# Designing a minibinder against calglandulin

The target is calglandulin from Oxyuranus scutellatus scutellatus.

Target sequence: MAATLTPEQITEYKGIFEMFDEEGNGLVKTDDLESLMSLIGINPTKRDLANMAKDVDKDKKGTFNCDGFLVLMGIYHEKSKNQDEELRAAFKVFDKEHKGYIEWDTLKYVLMNAGEPLNEHEAELMMKEADKDGDGTIDYEEFVAMMTGESFKLTQ

Starting minibinder: SMSEEEEEEAALVYIIARYIYNKGMRLDDELMDKREKGEKVPEELVEELIEFLNQYEKIIENPFVKEDIKKELTDLYNDIVKELKKLQ

Every structure and binding outcome here is a prediction from a modelled interface, not a measurement.

## Helix 1 beside the target's E86 and L87

Relative to the starting design, the binder mutation Y14->R is predicted to bind worse. Y14 hydrogen-bonds to the target's E86 and lies against E86 and L87, whereas the arginine holds no steady contact. The binder's R18 gains a salt bridge to the target's E86, but this apparently cannot replace a well-seated ring.

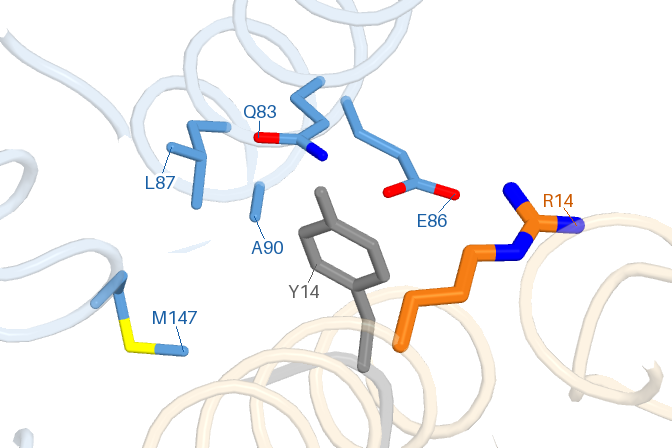
Y14->R near the target's E86 and L87, with the old side chain gray, the new one orange and target residues blue. These views use one predicted model apiece and draw its polar contacts as dashes; the text follows the consensus of the predictions, so the two can differ.

## The target's T45 to D48 patch

Per the model, binding after M25->Y and D29->L moves neither up nor down. M25 touches the target's T45 and R47, while Y25 hydrogen-bonds to D48 and the backbone of T45. L29 stays against the target's T45 but cannot make the aspartate's hydrogen bond to the K46 backbone. Gains and losses may cancel, and the starting design stays.

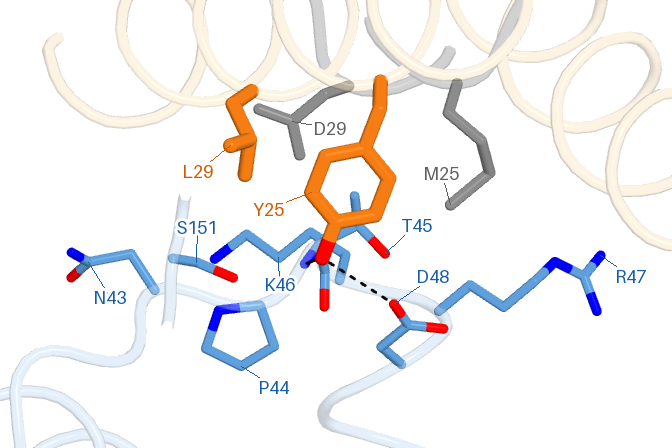
M25->Y and D29->L beside the target's T45, K46, R47 and D48.

S3->T with M32->E is a predicted impairment. Binder position 3 has no steady contact either way, and position 32 still leans on the target's K46, so the local contacts explain little. Farther off, the binder's A11 leaves the target's V93 and F94.

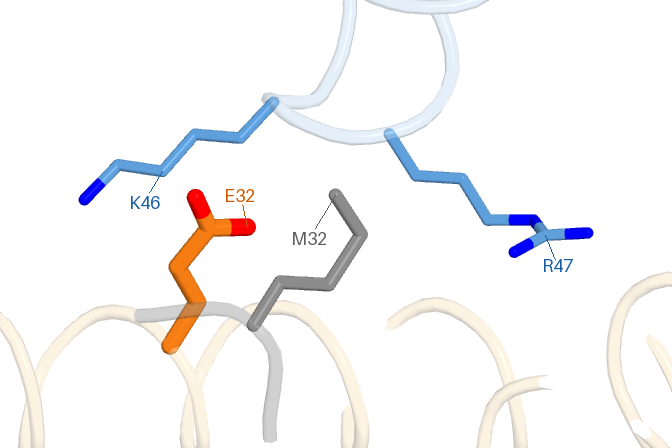
M32->E beside the target's K46 and R47.

## The hydrophobic surface around the target's V110

Relative to the best design so far, the mutant with L12->M, R18->F, E51->Y and L76->Y is predicted to bind about the same. M12 trades the target's L111 for F94, F18 adds the target's L87 and M147, and Y76 rests on the target's R47. Y51 replaces a like-charge pairing with a hydrogen bond to the target's E122. However, the binder shifts, and its I16 and I59 leave the target's P117, which may offset these gains.

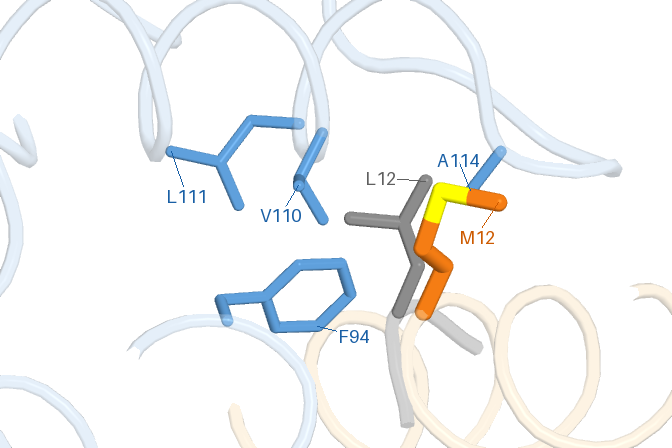
L12->M among the target's F94, V110, L111 and A114.

Modelled binding after L12->M, D29->Y, E51->F and D79->N probably moves downward. M12 adds the target's F94 and L107, and F51 removes a negative charge near the target's E122. Yet Y29 gives up the hydrogen bond to the target's K46 backbone, and neutral N79 loses the salt bridge to the target's R47. These polar losses may outweigh the extra packing. The starting design remains the best so far.

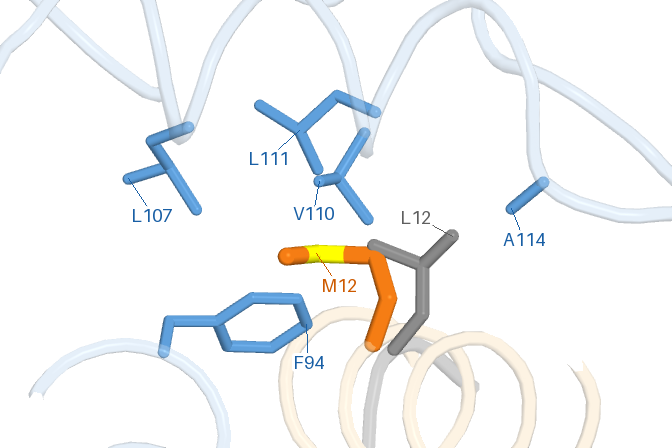
L12->M among the target's F94, L107, V110, L111 and A114.

## The far end of helix 1 and the target's T45

N22->S, M25->Y, R35->E and D75->E together give a large predicted improvement, and all four are carried forward. The smaller S22 settles against the target's M147, which N22 only grazes. Y25 hydrogen-bonds to and packs against the target's T45, D48 and S151, linking stretches far apart in sequence. Its ring and hydroxyl plausibly suit this polar patch better than methionine does. The binder's E35 and E75 make no steady contact, but no single mutation can take the credit.

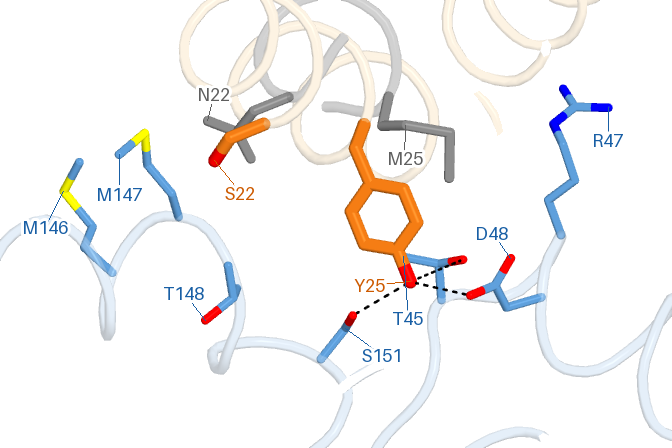
M25->Y and N22->S near the target's T45, D48, M147 and S151.

Relative to this new best design, S3->T with M32->E is predicted to bind about the same, and the pair is not kept. T3 again makes no steady contact. E32 stays on the target's K46, loses R47 and sits near the like charge of the target's E34. The same pair is unfavorable in the starting design, so its effect appears to depend on the surrounding sequence.

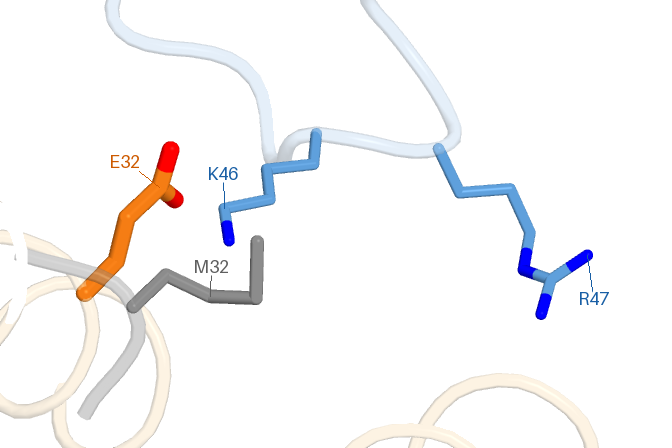
M32->E next to the target's K46 and R47.

Per the model, binding after D29->L and M32->E moves slightly upward, and both are kept. L29 lies against the target's T45 and K153, while E32 takes over the hydrogen bond to the target's K46 backbone from D29. This handover may be why the mutations work as a pair: position 29 becomes hydrophobic, and the backbone still has a partner.

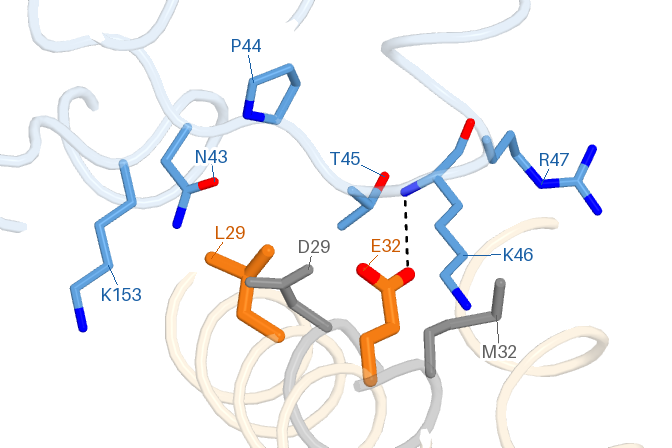
D29->L and M32->E near the target's T45, K46, R47 and K153.

The combination of Y25->D, L29->D, Q55->E and Y56->I is a predicted impairment. D25 still bonds to the target's T45, but loses S151 and brings a negative charge close to D48. E55 likewise puts an acid beside the target's E122. D29 regains its backbone hydrogen bond, and position 56 has no steady contact. The binder shifts, with charge repulsion a plausible contributor.

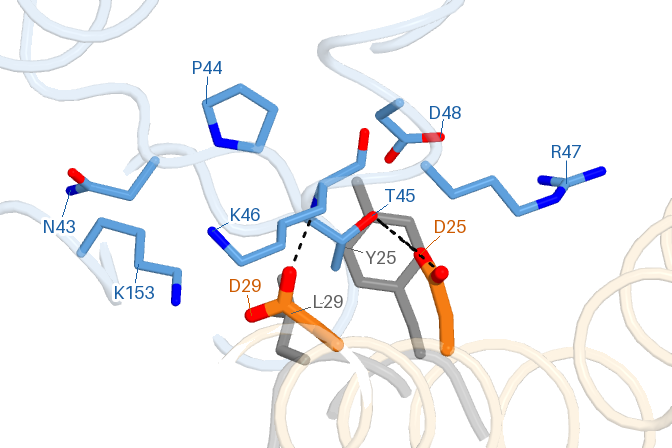
Y25->D and L29->D near the target's T45, K46, D48 and K153.

Against the best design so far, Y25->Q alone is predicted to bind worse. Glutamine only brushes the target's T45, and the tyrosine's hydrogen bonds and packing with T45, D48 and S151 disappear. This mutant isolates position 25 and suggests that polarity is not enough: a rigid ring may be needed to fill the space and position the bonding group.

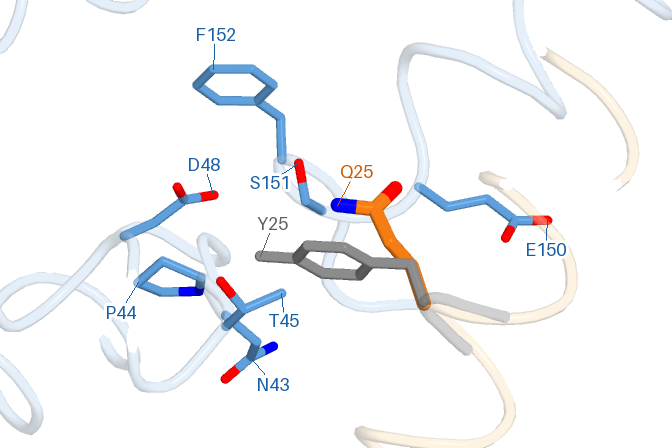
Y25->Q near the target's T45, D48, S151 and F152.

Computed binding after E7->V, R18->Y, Y25->D and Q55->E moves sharply downward. V7 keeps the contact with the target's V93, and Y18 adds the target's M147 and T148. D25, however, loses the tyrosine's contacts and is left near the target's acidic D48, while E55 again faces the target's E122. The missing ring and the like charges are the likeliest causes.

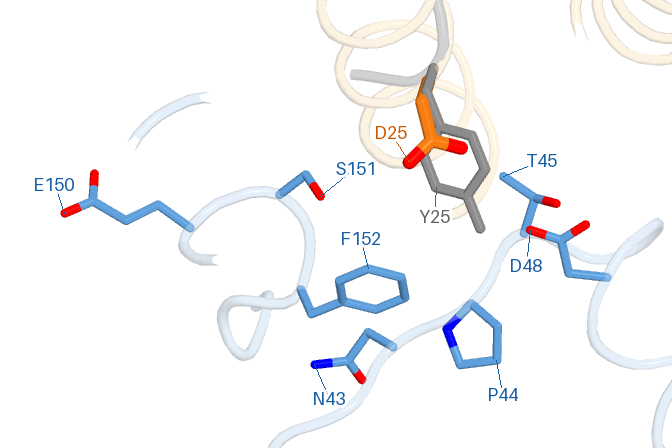
Y25->D near the target's T45, D48, E150 and S151.

E8->L, I16->V, Y21->Q and Y25->L amount to a large predicted impairment. L8 cannot keep the salt bridge to the target's K96, the shorter V16 no longer reaches the target's M126, and Q21 loses a marginal contact. L25 merely grazes the target's R47 and has no hydroxyl to offer. Hydrophobicity alone seems a poor substitute for tyrosine, although the other mutations may share the blame.

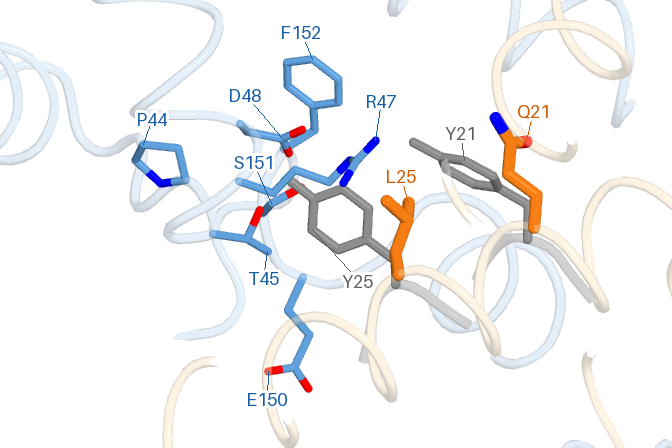
Y25->L and Y21->Q near the target's T45, R47, D48 and S151.

Relative to the best design so far, D28->V is predicted to bind better, and it is carried forward. The aspartate hardly reaches the target's T45, whereas valine packs against it. Valine's branched, nonpolar side chain probably suits the threonine's methyl group, and it avoids the cost of stripping water from a charge.

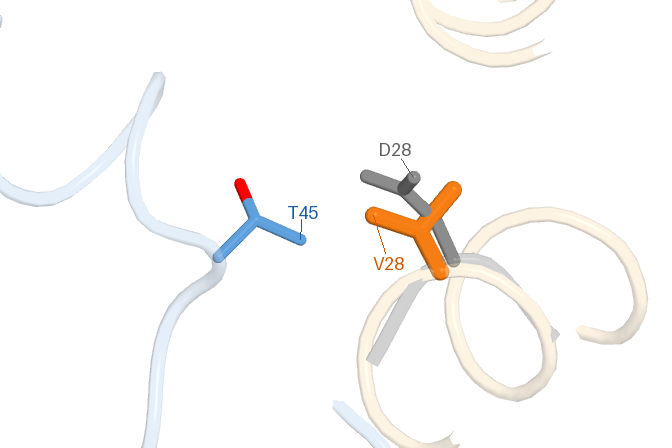
D28->V beside the target's T45.

## The central face of helix 1 and its flanks

Per the model, binding after E9->W, L12->W, Y19->W and E72->S moves neither up nor down, so none is kept. W9 adds the target's G115, and W12 reaches the target's F94, I102 and L107. W19 preserves the hydrogen bond to the target's E129. Meanwhile S72 loses the salt bridge to the target's K79. The surface seems to accommodate larger rings, with no net benefit in this combination.

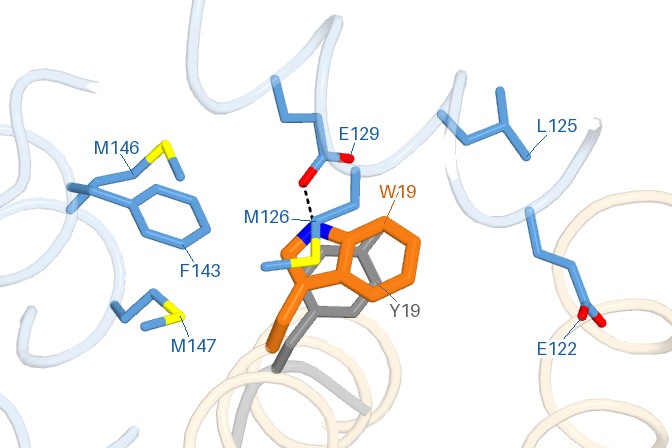
Y19->W among the target's L125, M126, E129, F143 and M147.

E4->D, I15->W, I16->W and S22->I make for a predicted impairment. W15 reaches more hydrophobic target residues, including F91, I102 and L107, while W16 leaves the target's P117 for N119, E122 and A123. The shorter D4 loses the salt bridge to the target's K96, and I22 cannot make serine's hydrogen bonds to the target backbone at M146 and M147. Added bulk apparently fails to pay for the lost polar contacts.

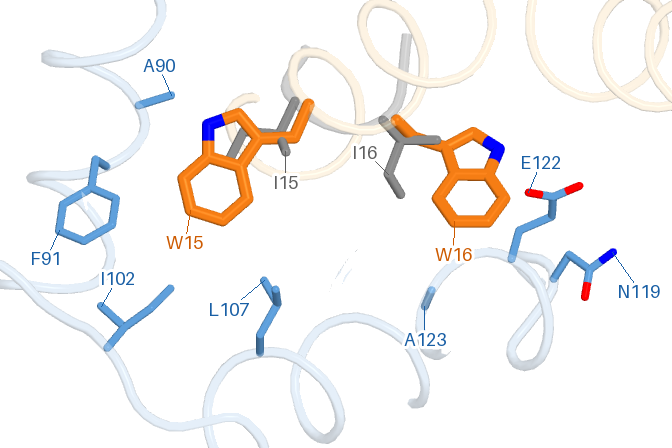
I15->W and I16->W near the target's F91, I102, L107, N119 and E122.

Compared with the best design so far, the mutant with Y14->P, Y25->D, E32->M and K58->E is predicted to bind far worse. The model cannot place it reliably, so only the old contacts offer clues. Both tyrosines lose their hydrogen-bonding rings, and proline may distort helix 1. M32 lacks the group that bonds to the target's K46 backbone, and E58 reverses a charge that pairs with the target's E122.

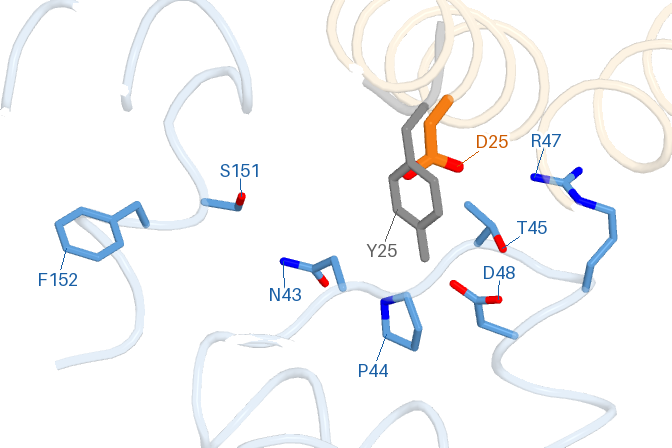
Y25->D with the target's T45, D48, S151 and F152.

Modelled binding after L12->K, I15->Y, L29->Y and K58->Q moves steeply downward, again with no trustworthy placement. K12 would bring a charge to the target's nonpolar V110 and L111, and Y15 a hydroxyl to the target's A90, F94 and F143. Burying such groups is usually costly. Y29 adds bulk by the target's T45, and Q58 cannot form the salt bridge to the target's E122. Their separate effects are unknown.

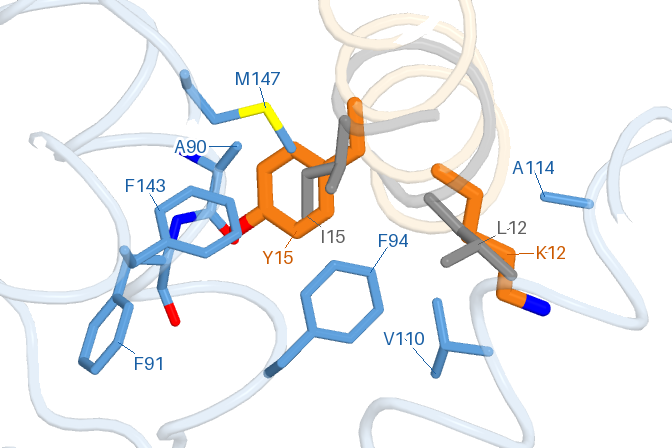
I15->Y and L12->K with the target's A90, F94, V110 and F143.

## The whole interface

The best design overall carries N22->S, M25->Y, D28->V, D29->L, M32->E, R35->E and D75->E. It is predicted to bind far better than the starting design, with a confidently modelled interface.

Final minibinder: SMSEEEEEEAALVYIIARYIYSKGYRLVLELEDKEEKGEKVPEELVEELIEFLNQYEKIIENPFVKEDIKKELTELYNDIVKELKKLQ

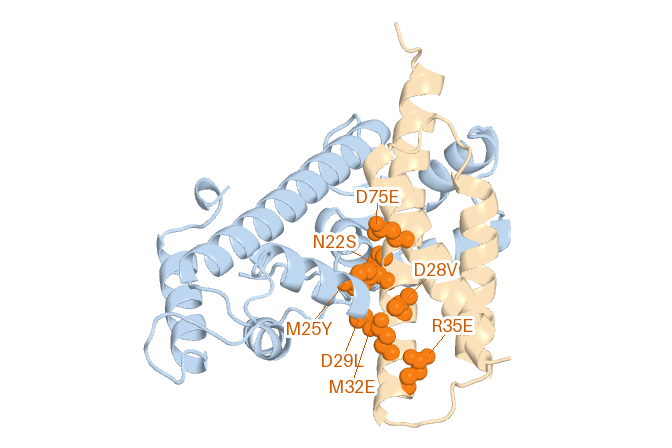
The final complex, with the target pale blue, the binder pale orange and side chains that differ from the start as orange spheres.

The predictions favor a binder whose first helix presents a hydrophobic face, with A11, L12, I15 and I16 covering the target's surface around F94, V110, L118 and F143. Hydroxyl-bearing side chains flank it: Y14 meets the target's E86, Y19 its E129, and the small S22 its backbone at M146 and M147. Farther along, Y25 links the target's T45 and D48 to its S151. Single mutations support tyrosine at both 14 and 25.

Around the target's T45, the predictions favor valine at binder position 28 and, more modestly, leucine at 29 paired with glutamate at 32. Complementary charges line the edges: the binder's E4 and E8 pair with the target's K96, and its K58, E72 and D79 with the target's E122, K79 and R47, respectively.

The mutants with several changes suggest, less directly, what to avoid: new acids beside the target's D48 or E122, charge or a hydroxyl in the hydrophobic face, proline within helix 1, and extra bulk that comes at the expense of hydrogen bonds and salt bridges.